The target is a DUF995 domain-containing protein from Pseudomonadota.

Target sequence: MKLNVCAARWSFAVATLAVAFNTTAADKGWLKLRGTALTQAFTNQDFGDGVHFAYQFLERGDLRGTDMGRPTQGYWRVAGSELCWRWTKSRDPEACYEVRQQGASIRLFLDGQEVLTGKLTPLSPKPMEVTR

Starting nanobody, numbered sequentially along the chain: ELQLVESGGGLVQAGGSLTVSCAASGRTRSILSMAWSRQAPGKERELVAGIFFFGSTNYADTVKGRFTISRDNAKNTLYLQMNSLKPEDTAMYYCAASHRMFPTRLEDFAYWGQGTQVTVSG

This is the structural model for those sequences.
Amino acid sequence: MKLNVCAARWSFAVATLAVAFNTTAADKGWLKLRGTALTQAFTNQDFGDGVHFAYQFLERGDLRGTDMGRPTQGYWRVAGSELCWRWTKSRDPEACYEVRQQGASIRLFLDGQEVLTGKLTPLSPKPMEVTR
Amino acid sequence: ELQLVESGGGLVQAGGSLTVSCAASGRTRSILSMAWSRQAPGKERELVAGIFFFGSTNYADTVKGRFTISRDNAKNTLYLQMNSLKPEDTAMYYCAASHRMFPTRLEDFAYWGQGTQVTVSG
């Protein structure tokens, strides 16, 4: 079985009944973002999961949003192939993540581990003014 | 490799207080959330308290108002302050760590300590 060697790796090329086994569980169909593509994907976007968080990536590097219903703010930037942020409530240094995208869906990785998943939605100037 | 070591368990009388600690060592950079779970004799392990990426906390209903989770990031140490202890709090208490910013299930925690026994008499 030549495919047993692939069990130690996350990339799957599958020979047997592969159709059901590894399509969305692996990195298949996910595009690693870098540089300008990464900046463009996040600028003026809300990144959230509908339950725990919603982070607004503002032009010029401001970061705002909510975390478990509590307001939070910070700063973001792109460094090569990584999305970096630092939050004003935290004493932790700036943290940088690899980013993978599939459609509107985003996965962030730190040291090869998926740390956050959510979706990008364009920021709308109207909801912030209307919901006052 | 990440290691989690619990301490501070012991015997305490009902109504008493106890603090358990969890020291994290090794690769801590990608650990974004931590939690305490417990397992009583004959029962399944359950999440008791969690502290998420920005310090937000969540508690099992059975411990709300009595238990407080906290973390000292400089010392890589997680704490559980347990007040107003009841005999039903008797369990092995386990420290857990997750790469996820918002873990919600036991399966979201990749790392576990060996546990520290808390026994509440009376």

All structures and outcomes are computed rather than measured, with each effect resting on how a prediction model rates the interface.

The first candidate carries p.Phe54Leu in the binder's CDR2, where the phenylalanine lies against target Tyr55, Asp67 and Trp87. It underperforms the starting sequence in silico by a wide margin. No reliable binding mode emerges, so the leucine's contacts are unknown. In this background, the flat ring may be needed to seat the loop against the target's aromatic residues.

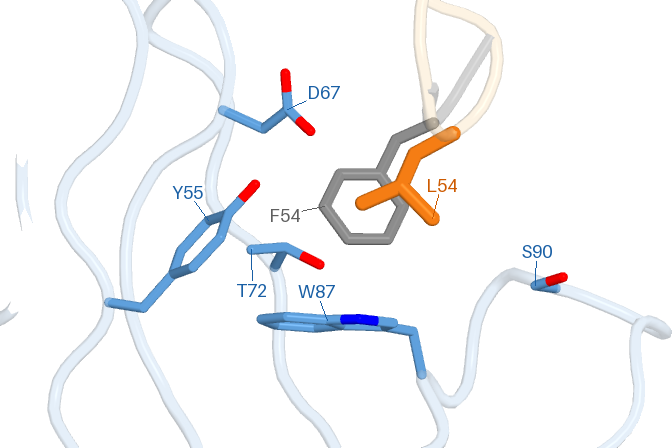
The p.Phe54Leu candidate is laid onto the earlier pose, with the old side chain gray, the new one orange, and target residues including Tyr55, Asp67 and Trp87 blue. The close-ups each come from a single predicted structure, whose polar contacts are dashed; the text goes by what most predictions agree on, which may be fewer bonds.

In CDR3, p.His99Thr replaces a histidine that rests on target Gln113. This is predicted to impair binding, and the parent sequence, meaning the best design so far, stays unchanged. The complex is too uncertain to interpret, although a short, branched threonine plausibly covers less of Gln113.

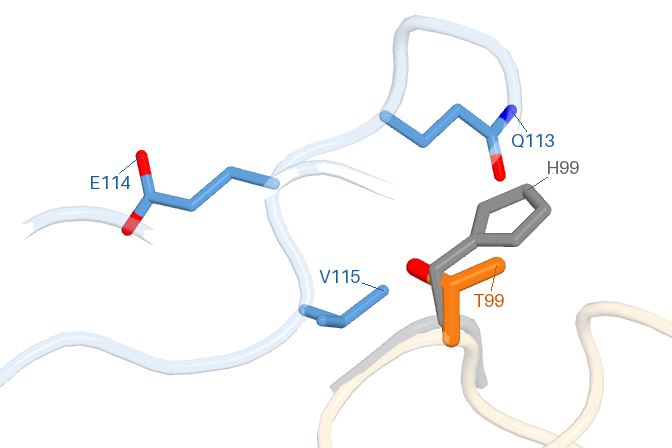
The p.His99Thr site is shown with target Gln113, Glu114 and Val115.

The replacement p.Arg29Thr removes a CDR1 arginine that forms a salt bridge with target Asp111. Predicted binding is essentially unchanged, and arginine is retained. Threonine finds no lasting partner on the target, which suggests that this charge pair contributes little overall.

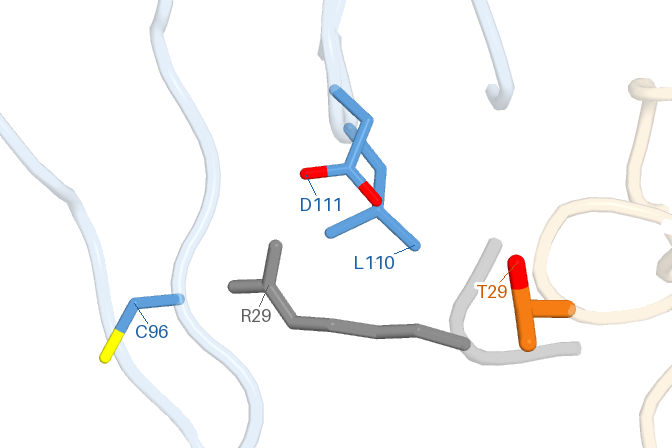
Target Cys96, Leu110 and Asp111 are drawn with p.Arg29Thr.

With p.Phe54Ile, a β-branched side chain takes the place of the ring that meets target Tyr55, Asp67 and Trp87. The candidate severely underperforms the parent sequence in silico and is set aside. As with leucine, the binder cannot be placed with confidence, so hydrophobicity alone seems insufficient here in the starting background.

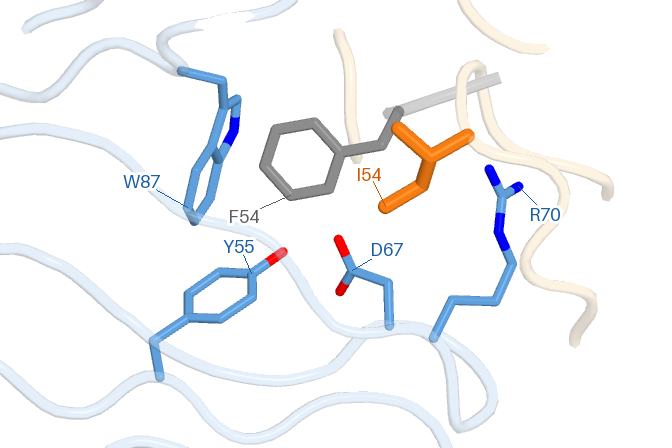
This view shows p.Phe54Ile with target Tyr55, Asp67, Arg70 and Trp87.

The next candidate, p.Phe102Ser, alters a CDR3 ring nestled among target His52, Phe53, Asp67, Met68 and Leu116. It is predicted to impair binding greatly, so phenylalanine stays. There is no dependable pose to inspect, but a small polar serine would probably leave this largely aromatic and nonpolar pocket unfilled.

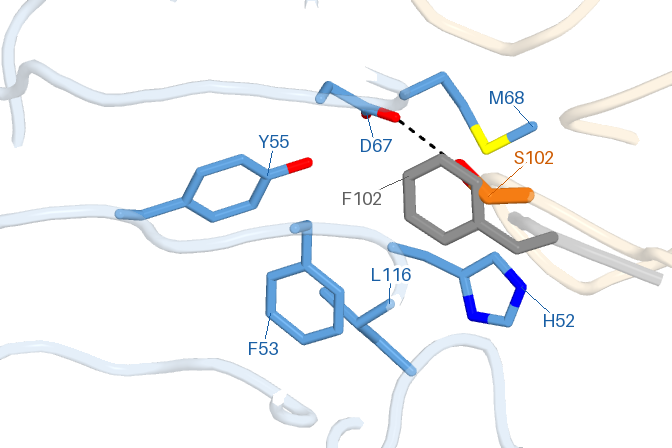
The replacement p.Phe102Ser appears with target His52, Phe53, Met68 and Leu116.

In CDR1, p.Leu32Gln puts a polar amide where leucine contacts target Val115. This candidate outperforms the parent sequence in silico, and Gln32 is carried forward. The glutamine still lies against Val115, while the binder's pose shifts. A polar tip may suit the new arrangement better, but the contact itself does not explain the gain.

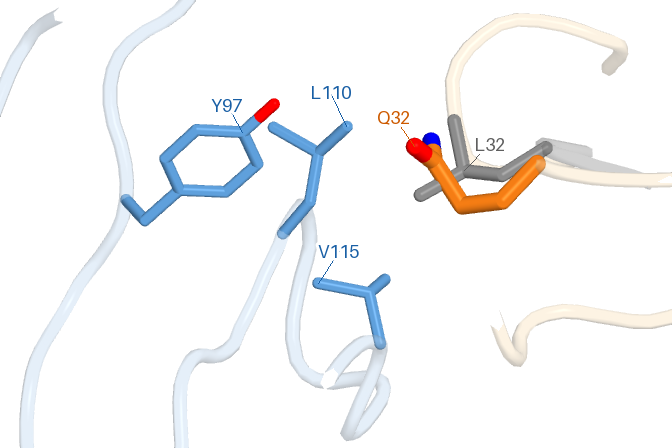
Target Tyr97, Leu110 and Val115 accompany p.Leu32Gln, with the earlier binder laid onto the candidate's pose.

The replacement p.Arg100Lys keeps the positive charge of a CDR3 residue that forms a salt bridge with target Glu114. It is predicted to improve binding, and Lys100 joins Gln32 in the parent sequence. In this model the lysine only grazes target Glu114 and Val115, so stronger direct contact is not the explanation. Its slimmer end may simply be easier to accommodate than arginine's broad guanidinium group.

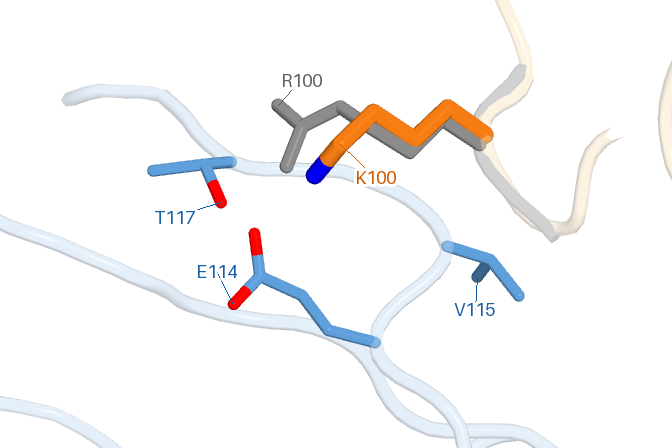
The p.Arg100Lys site is shown with target Glu114, Val115 and Thr117.

On this parent sequence, p.Phe54Ala trims to a methyl group the ring that now touches target Asp67, Trp87 and Ser90. The two designs perform about equally in silico, and phenylalanine is kept. Alanine makes no consistent target contact. The binder therefore appears to depend much less on this ring once Gln32 and Lys100 are present, although alanine is untested in the starting background.

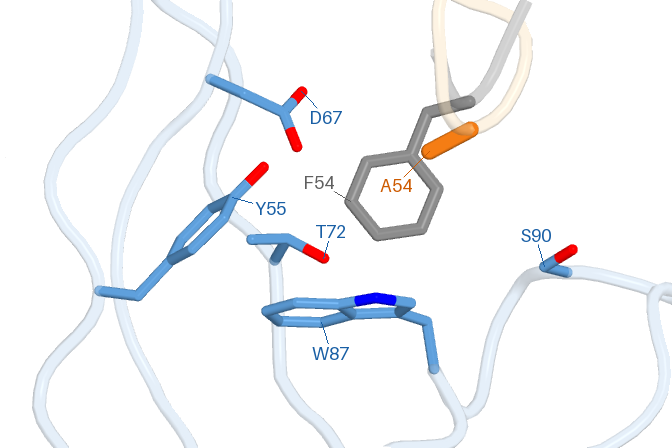
Target Asp67, Trp87 and Ser90 are drawn with p.Phe54Ala.

Nearby in CDR2, p.Ser56Arg introduces a long, charged side chain where serine sits against target Met68. The predicted effect is neutral, and the replacement is not adopted. The arginine forms a salt bridge with target Asp67 and leans on Met68 and Arg70. Repulsion from the positive charge of target Arg70 may cancel what the new bridge offers.

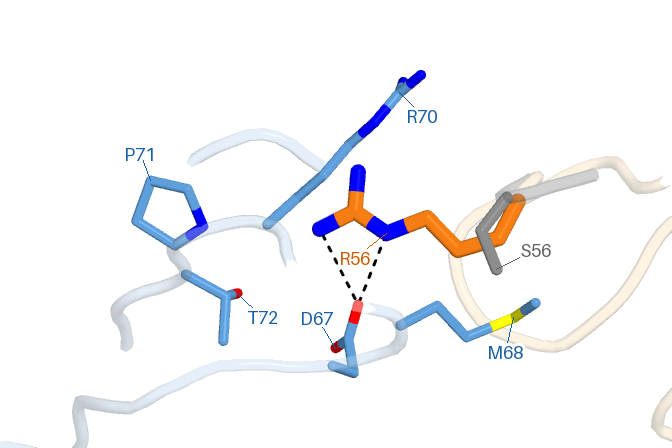
This view shows p.Ser56Arg with target Asp67, Met68 and Arg70.

The candidate p.Lys100Phe exchanges the lysine, which lightly brushes target Glu114 and Val115, for an aromatic ring. It underperforms in silico, leaving lysine in place. The ring rests against Glu114, and binder Ser56 gains a hydrogen bond to target Asp67. These contacts apparently do not make up for losing a positive charge beside an acidic residue.

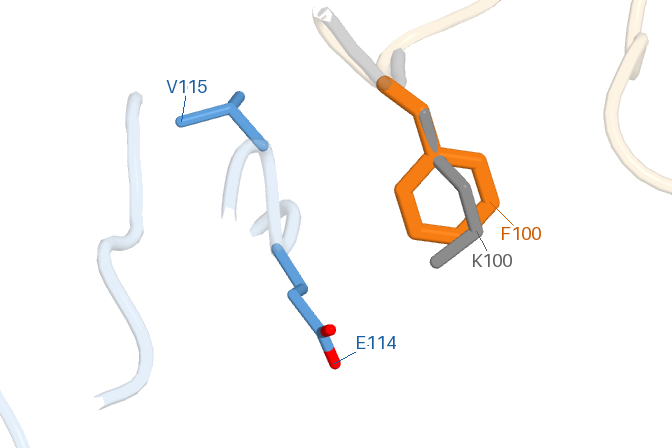
The replacement p.Lys100Phe appears with target Glu114 and Val115.

In the binder's CDR2, p.Phe53Ile replaces a ring that contacts target Trp85. Predicted binding stays about level, and the parent sequence is retained. The pose moves, and isoleucine has no persistent contact with the target, so the pairing with Trp85 seems dispensable.

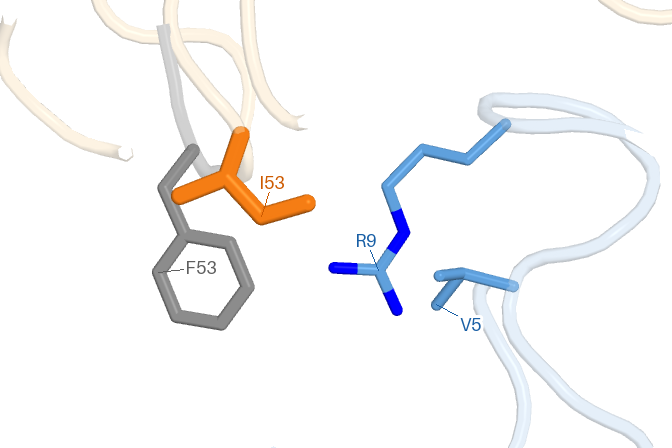
Target Val5 and Arg9 accompany p.Phe53Ile, with the earlier binder laid onto the candidate's pose.

With p.Phe102Thr, threonine substitutes for the binder ring enclosed by target His52, Phe53, Asp67, Met68 and Leu116. The replacement is predicted to impair binding severely and is dropped. Threonine reaches only His52, the binder shifts, and binder Phe53 loses its contact with target Trp85. Together with the serine result, this suggests that a large side chain in this pocket anchors the wider interface.

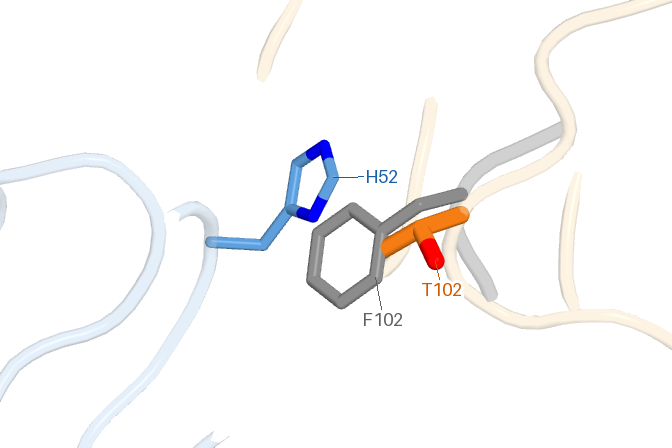
The p.Phe102Thr site is shown with target His52, with the earlier binder laid onto the candidate's pose.

The replacement p.His99Trp enlarges the CDR3 ring that lies on target Gln113. In silico it underperforms the parent sequence, which keeps its histidine. Tryptophan still meets Gln113, but the pose changes and CDR1 loses contacts: binder Arg29 with target Asp111, and binder Ser30 with target Leu110. Since the smaller threonine is also disfavored, the position may need something close to histidine's size and shape.

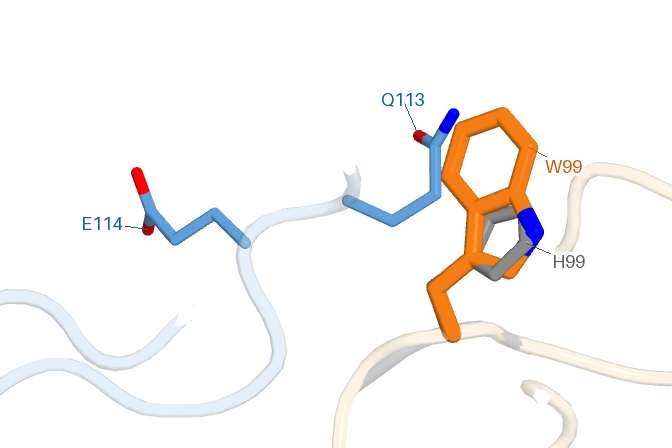
Target Gln113 and Glu114 are drawn with p.His99Trp, with the earlier binder laid onto the candidate's pose.

The candidate p.Phe54Tyr adds a hydroxyl to the ring that touches target Asp67, Trp87 and Ser90. It roughly matches the parent sequence in silico and is not carried forward. Tyrosine stays against Asp67 and Trp87 and forms hydrogen bonds with target Asp67 and Thr72. Those bonds may only repay the cost of taking the polar groups out of water.

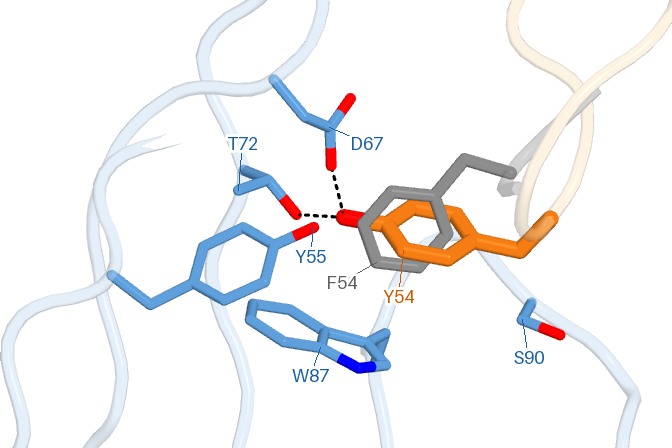
This view shows p.Phe54Tyr with target Asp67, Thr72 and Trp87.

The replacement p.Phe54Leu is now made alongside Gln32 and Lys100, where the phenylalanine contacts target Asp67, Trp87 and Ser90. Here it is predicted to improve binding, and it is kept. Leucine nestles against Asp67 and Trp87 in a shifted pose. The same replacement is strongly disfavored in the starting sequence, so its effect depends on Gln32, Lys100 or both. Perhaps a binder that no longer relies on the ring can settle better around a smaller nonpolar group, though the contacts do not establish this.

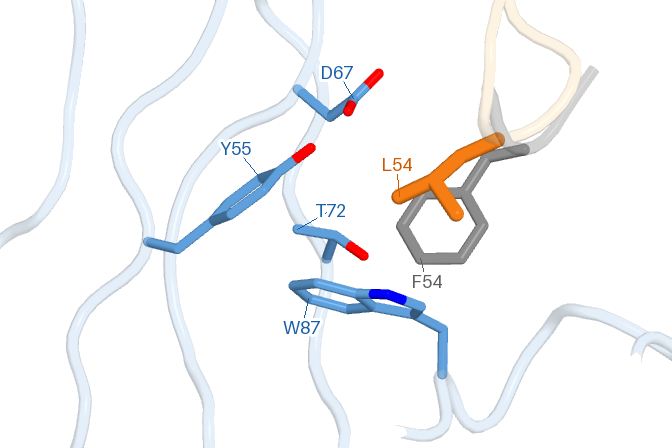
Target Tyr55, Asp67, Thr72 and Trp87 accompany p.Phe54Leu, with the earlier binder laid onto the candidate's pose.

The best design of the series combines p.Leu32Gln, p.Phe54Leu and p.Arg100Lys. It far outperforms the starting nanobody in silico, and its interface is predicted with confidence.

Final sequence: ELQLVESGGGLVQAGGSLTVSCAASGRTRSIQSMAWSRQAPGKERELVAGIFFLGSTNYADTVKGRFTISRDNAKNTLYLQMNSLKPEDTAMYYCAASHKMFPTRLEDFAYWGQGTQVTVSG

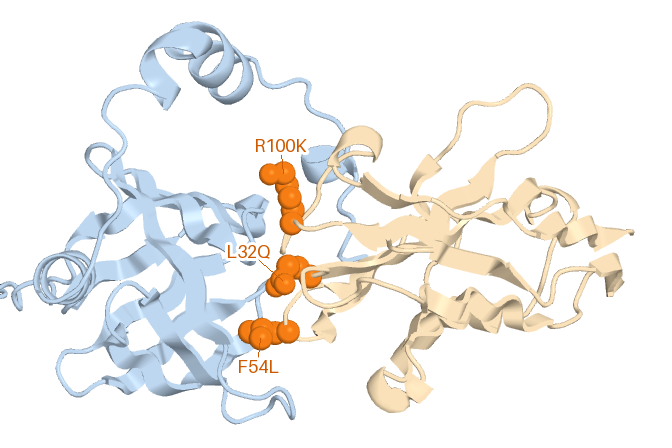
The whole final complex shows the target in pale blue and the binder in pale orange, with side chains that differ from the start as orange spheres.

Against this target, the predictions favor an interface built around CDR3. Binder Phe102 is the clearest requirement, supplying a large aromatic group among target His52, Phe53, Asp67, Met68 and Leu116. Beside it, binder Met101 lies against target Trp85, Tyr97, Val115 and Leu116 and forms a backbone hydrogen bond with Val115, although no replacement tests its importance. Histidine is preferred at binder position 99, and lysine at 100, where the final model shows a salt bridge to target Glu114.

Outside CDR3, the predictions favor glutamine at binder position 32, next to target Val115. Once Gln32 and Lys100 are in place, they also favor leucine at 54, against target Asp67 and Trp87. Binder positions 29, 53 and 56 each tolerate the one replacement tried, and added salt bridges or hydrogen bonds around target Asp67 bring no clear predicted gain. The choices to avoid in the binder are small polar residues at 102, threonine or tryptophan at 99, phenylalanine at 100, and leucine or isoleucine at 54 in the otherwise unchanged starting sequence.